Scientist: What is the starting design, and how does it sit? The target is a Nudix hydrolase domain-containing protein, possibly just one domain of it: MRDEIRALVEALTPGDELEARHRATALAWLAGTADIFRRVKPRTPSPHLVAYFLLRDETDGAVLLVDHRKAGMWLPSGGHVEPGEHPAQTVRREMVEELGVPAVFAPALGERPAFLTVTGTVGPPAERHTDVSLWYVLTGCRDQKLIPDPAEFRAVRWWTPAEVAEGRPGTVEPHLSRMLAKLSRG

The binder is a nanobody with this sequence: QVQLVESGGALVQPGGSLRLSCAASGFTFSDYAMRWYRQAPGKEREWVATIRGTGGITAYEDSVKGRFTISRDDARNTVYLQMNSLKPEDTAVYYCAKVGYDPRGPSSVDSWGQGTQVTVSS

Colleague: All structures and binding outcomes here are computed rather than measured. Numbering runs sequentially along each chain, not by an antibody scheme. The binder's CDR1 and CDR2 meet a target helix carrying Glu94 and Glu97, and CDR2 also reaches the loop around Asp149. CDR3 lies across the target's strands at Val50, Tyr52 and His80, while framework residues touch its Glu82, Gly84 and Arg93.

Scientist: The first trial is R52Q, in CDR2. Arg52 hydrogen-bonds to the backbone of the target's Glu97 and Ile147 and rests against Glu97 and Asp149. Does the replacement hurt binding?

Colleague: Yes, it is predicted to hurt badly, and no reliable pose emerges. Glutamine is shorter and neutral, so it probably serves this acidic patch poorly. The starting design remains the parent sequence, the one each trial builds on until something beats it.

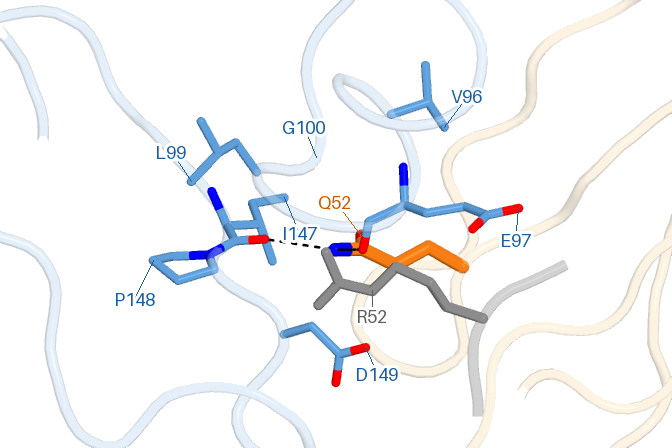
R52Q, with the old side chain gray, the new one orange, and target residues including Glu97, Ile147 and Asp149 blue. Each close-up shows one of several predicted models, with close polar atoms joined by dashes; a bond that most other predictions lack is treated as absent in the text.

Scientist: R52E puts an acid in place of that same arginine. Is this variant a weaker or stronger partner?

Colleague: Much weaker, the prediction suggests, with no dependable placement. A negative charge is probably repelled by the target's Glu97 and Asp149.

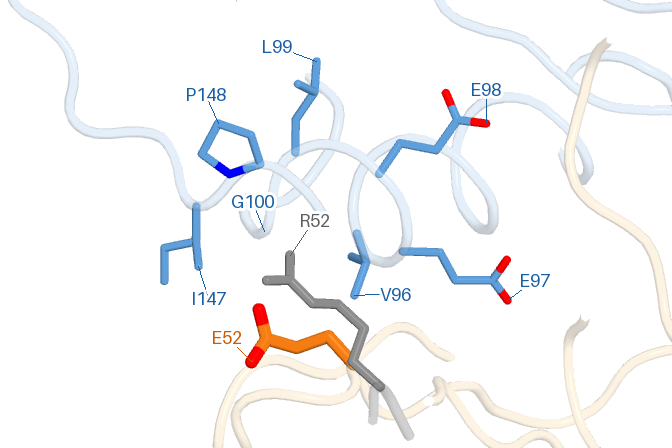
R52E near target Glu97, Glu98 and Ile147.

Scientist: In CDR3, Pro103 touches the target's Lys70 and shares a backbone hydrogen bond with Ala71. Is the P103Y variant a stronger binder?

Colleague: Yes, it is predicted to be stronger, and it becomes the parent sequence. Tyrosine lies against the target's Val122, Gly123 and Pro124, a largely nonpolar loop that plausibly suits a broad ring. Its neighbours adjust too: binder Asp102 gains a salt bridge to target Arg38, while binder Arg104 loses its bridge to Glu127.

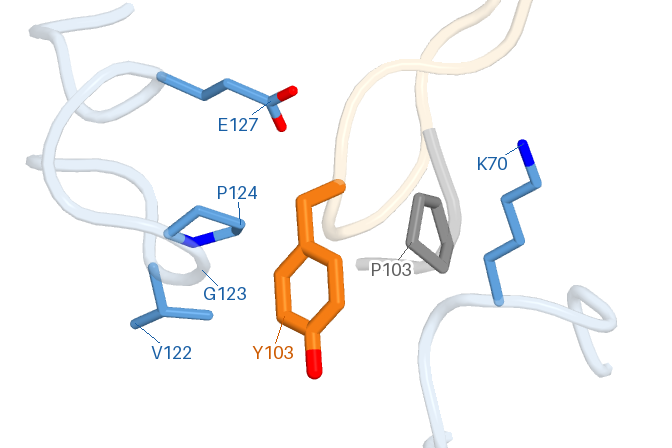
P103Y, with the old binder laid onto the new pose, near target Lys70, Val122 and Pro124.

Scientist: Ile57 in CDR2 only grazes the target's Val96, Gly100 and Ile147. Is I57G an upgrade over the parent sequence?

Colleague: No, it's a large predicted downgrade, leaving the pose uncertain. Such light contacts don't explain so big a loss. Perhaps the side chain helps CDR2 hold its shape.

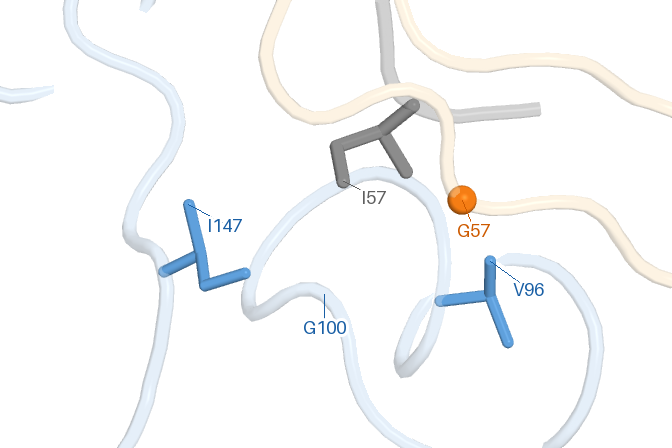
I57G beside target Val96, Gly100 and Ile147.

Scientist: I57Q swaps that lightly touching isoleucine for glutamine. Does it hurt binding?

Colleague: Yes, it hurts predicted binding. Glutamine reaches the target's Gly100, but binder Arg52 loses its hydrogen bond to the Glu97 backbone. Glutamine may supply some of isoleucine's bulk while matching the nonpolar surroundings less well.

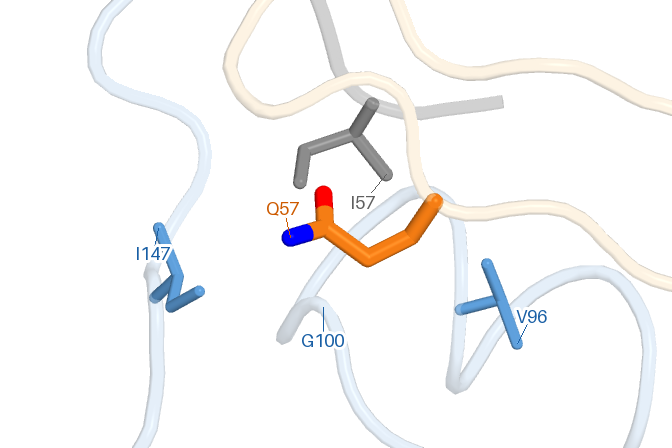
I57Q beside target Val96, Gly100 and Ile147.

Scientist: D102R reverses a CDR3 charge. Asp102 pairs with the target's Arg38 and hydrogen-bonds to His80. Is this variant a weaker or stronger partner?

Colleague: Apparently neither, as modelled, so the parent sequence stays. Arginine still touches the target's His80, and adds contact with Thr121, a hydrogen bond to His129 and a salt bridge to Asp131. With both charges available on the target, one pairing may simply substitute for the other.

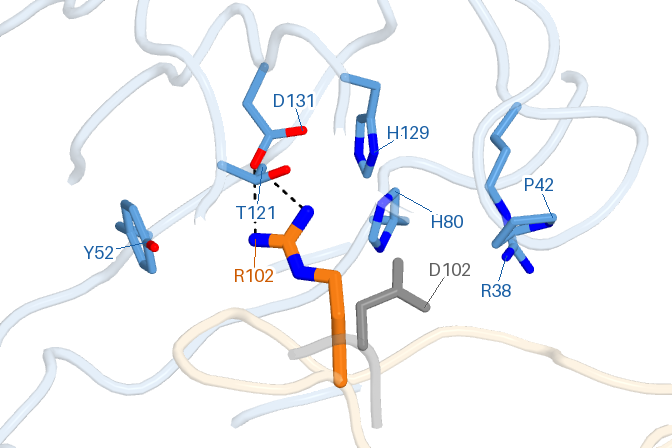
D102R among target Arg38, His80, His129 and Asp131.

Scientist: Thr54 in CDR2 now just brushes the target's Asp149 and Pro150. Is the T54Y variant a stronger binder?

Colleague: No, it is predicted to be far weaker, and no convincing complex forms. There may be too little room for an aromatic ring beside that loop.

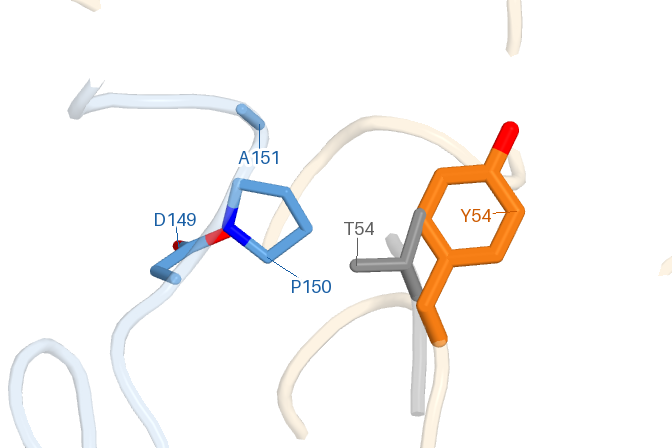
T54Y near target Asp149, Pro150 and Ala151.

Scientist: I57T replaces the isoleucine that skims the target's Val96, Gly100 and Ile147. Is it an upgrade?

Colleague: No, it's a steep computed downgrade, without a trustworthy pose. Threonine keeps the branching but is smaller and more polar. Since glutamine costs less than threonine or glycine, side-chain reach may matter here.

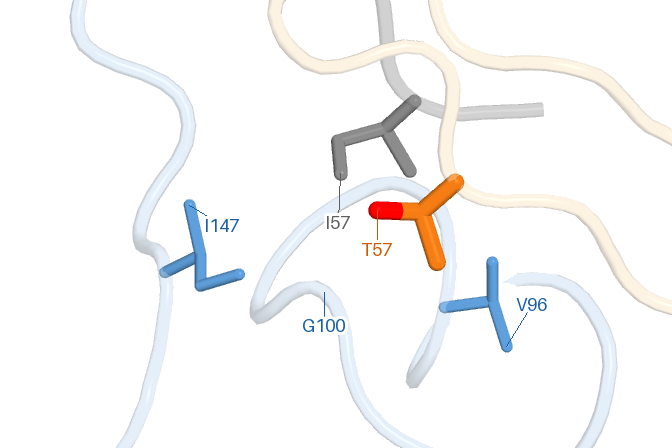
I57T beside target Val96, Gly100 and Ile147.

Scientist: Val109 in CDR3 leans on the target's Glu82, and its backbone hydrogen-bonds to Arg38 and Glu82. Does V109W hurt binding?

Colleague: Yes, modelled binding drops. Tryptophan spreads over the target's Arg38, Arg39 and Lys41, but other CDR3 residues lose a hydrogen bond to His80 and contacts with Gly123 and Val50. Accommodating the ring probably shifts the rest of the loop.

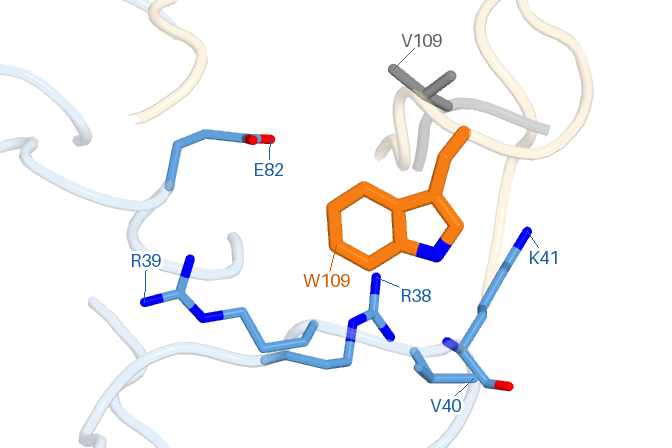
V109W, with the old binder laid onto the new pose, near target Arg38, Arg39, Lys41 and Glu82.

Scientist: V109D turns that valine beside the target's Glu82 into aspartate. Is it a weaker or stronger partner?

Colleague: Far weaker, by prediction, and its position on the target is unresolved. Repulsion from Glu82 may outweigh any attraction to the target's nearby Arg38 and Lys41.

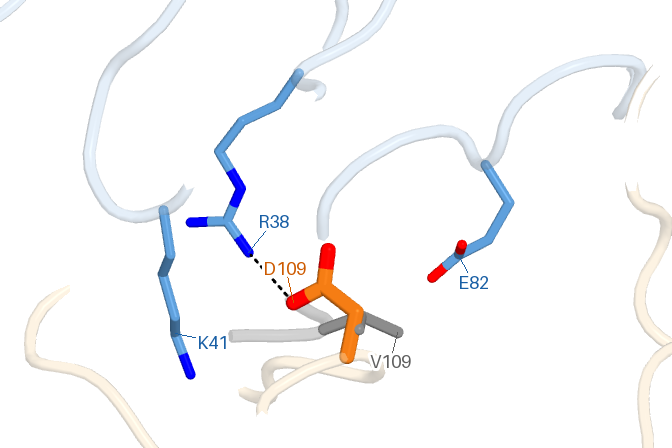
V109D near target Arg38, Lys41 and Glu82.

Scientist: Ser107 in CDR3 pairs its backbone with the target's Gly78 and His80, and hydrogen-bonds to Glu94 and Glu98. Is the S107Y variant a stronger binder?

Colleague: No, expected binding is much weaker, with no credible pose. Backbone pairing holds this residue close to the target, probably leaving space for a small hydroxyl group but not a ring.

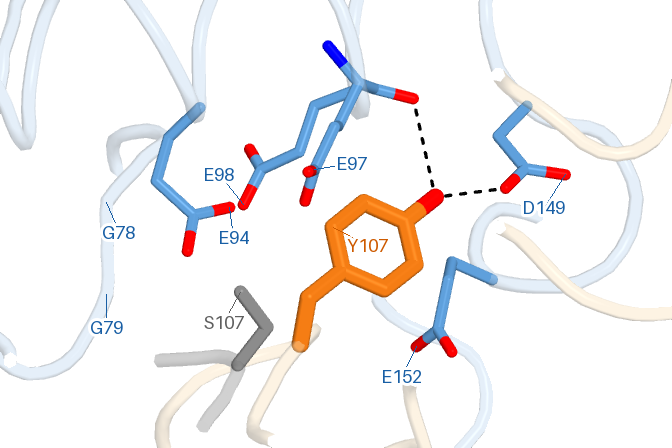
S107Y near target Gly78, Gly79, Glu94 and Glu98.

Scientist: Arg104 in CDR3 now rests on the target's Val122. Is R104A an upgrade over the parent sequence?

Colleague: No, it's predicted to be a sideways move, and it isn't kept. Alanine touches the target's Thr121, and binder Ser107 loses its backbone bond to Gly78. The long, charged side chain seems to contribute little overall.

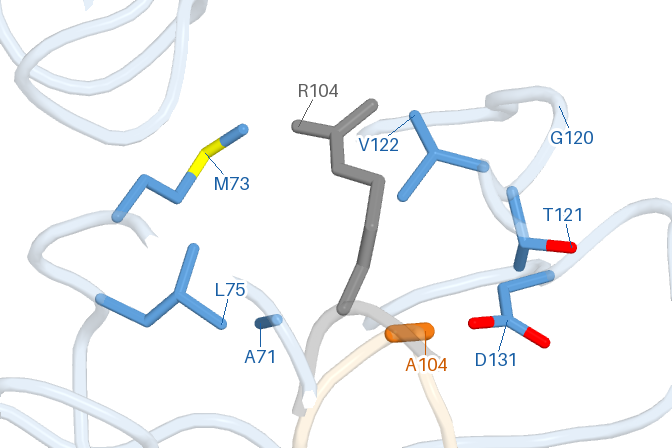
R104A near target Leu75, Thr121 and Val122.

Scientist: R104V puts valine where that arginine meets the target's Val122. Does it hurt binding?

Colleague: Yes, severely, in the prediction. Valine makes only glancing contact with the target's Tyr52, Leu75 and Val122, while its CDR3 neighbours lose links to His80, Val122 and Gly78. Branching next to the backbone may distort the loop in a way that alanine and arginine do not.

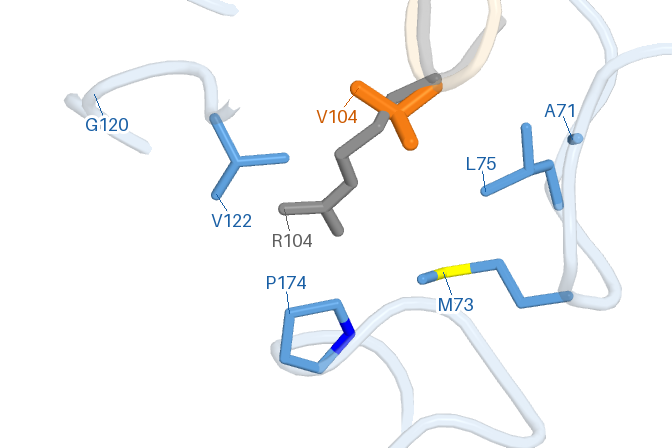
R104V near target Ala71, Leu75 and Val122.

Scientist: R104G removes the same arginine's side chain altogether. Is this variant a weaker or stronger partner?

Colleague: Stronger, it appears from the modelling, so R104G joins P103Y in the parent sequence. Glycine itself hardly meets the target, but binder Tyr103 gains contacts with the target's Lys70 and Glu127. A freer backbone may let the neighbouring ring settle, which would also fit valine's poor showing.

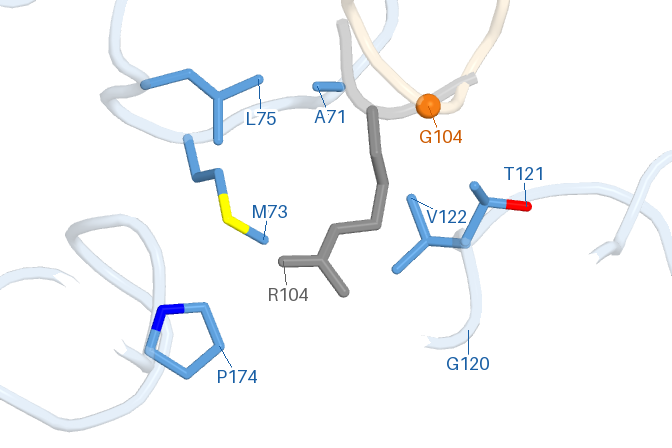
R104G near target Leu75, Thr121 and Val122.

Scientist: Next door, the backbone of binder Gly105 hydrogen-bonds to the target's His68. Is the G105S variant a stronger binder?

Colleague: No, it's computed to be weaker. Serine hydrogen-bonds to the target's His129 and Asp131, but the His68 bond goes, as does binder Tyr103's contact with Glu127. The new bonds may not repay the cost of disturbing a turn suited to glycine.

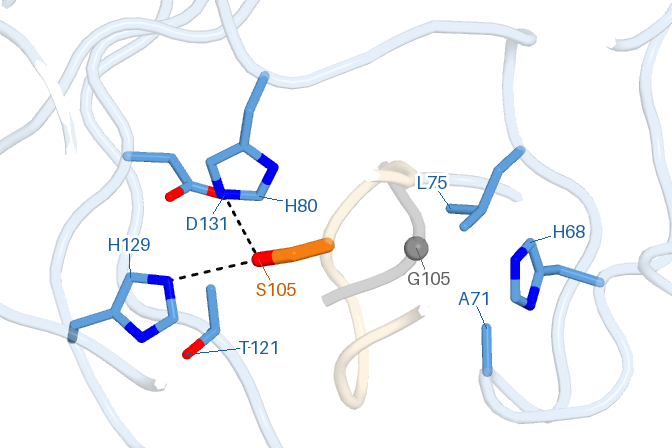
G105S among target His68, His129 and Asp131.

Scientist: Arg35 in CDR1 forms salt bridges with the target's Glu82, Glu94 and Glu97, though it also lies against the like-charged Arg93. Is R35W an upgrade?

Colleague: No, it's a major predicted downgrade, and the binder cannot be placed with confidence. Tryptophan adds bulk and removes the charge. Attraction to that acidic cluster probably matters far more than repulsion from Arg93.

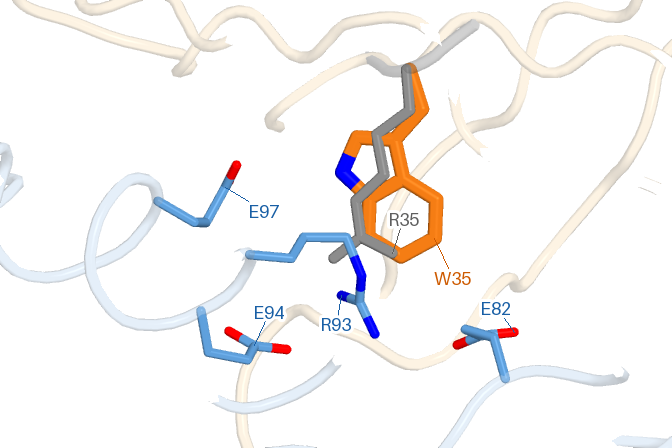
R35W among target Glu82, Arg93, Glu94 and Glu97.

Scientist: Pro106 in CDR3 sits on the target's Val50, Tyr52 and Gly79. Does P106M hurt binding?

Colleague: No, it's predicted to help, and it enters the parent sequence. Methionine keeps those contacts and adds the target's Gly78, while binder Tyr101 gains a hydrogen bond to Glu98. A flexible, nonpolar chain probably fits this strand surface more fully. The gain comes even though binder Asp102 loses its salt bridge to Arg38 and binder Val109 lets go of Glu82.

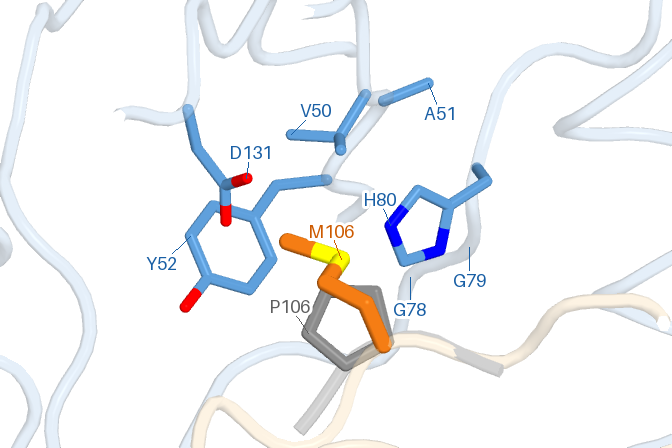
P106M near target Val50, Tyr52, Gly78 and Gly79.

Scientist: Binder Ser107 still pairs with the backbone of the target's Gly78 and His80 and hydrogen-bonds to Glu94. Is the S107G variant a weaker or stronger partner?

Colleague: Weaker, according to the prediction. Glycine keeps only the backbone pairing with His80, and binder Tyr101 loses its hold on the target's Glu98. Serine seems to offer a useful hydroxyl without tyrosine's bulk.

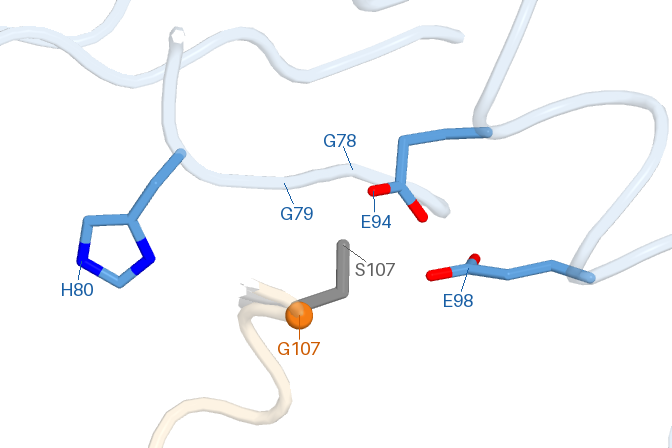
S107G near target Gly78, His80, Glu94 and Glu98.

Scientist: Which design comes out best overall?

Colleague: The one carrying P103Y, R104G and P106M. It is predicted to bind far better than the starting design, and its interface is modelled with confidence. Its sequence is: QVQLVESGGALVQPGGSLRLSCAASGFTFSDYAMRWYRQAPGKEREWVATIRGTGGITAYEDSVKGRFTISRDDARNTVYLQMNSLKPEDTAVYYCAKVGYDYGGMSSVDSWGQGTQVTVSS

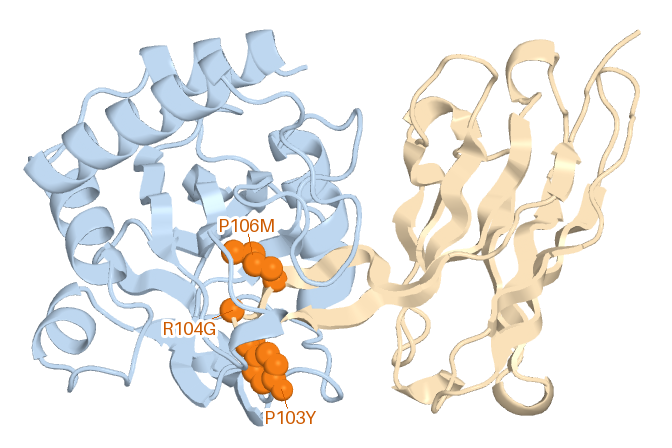
The whole final complex, with the target pale blue, the binder pale orange, and side chains that differ from the start as orange spheres.

Scientist: So what does this target want from a binder?

Colleague: The predictions favor arginine at binder positions 35 and 52, facing the target's acidic Glu82, Glu94, Glu97 and Asp149. In CDR3, they favor an aromatic ring at 103 against the target's Val122 to Pro124 loop, glycines at 104 and 105, a flexible nonpolar chain at 106 over the target's Val50 and Tyr52, and a small hydroxyl at 107, where the backbones pair. Binder position 102 accepts either aspartate or arginine in the setting tried.

They also favor keeping the binder's Thr54, Ile57 and Val109, even where contacts look light. They disfavor losing either anchoring arginine, large rings at 54, 107 or 109, small or polar residues at 57, valine's branching at 104, and an acid at 109 beside the target's Glu82.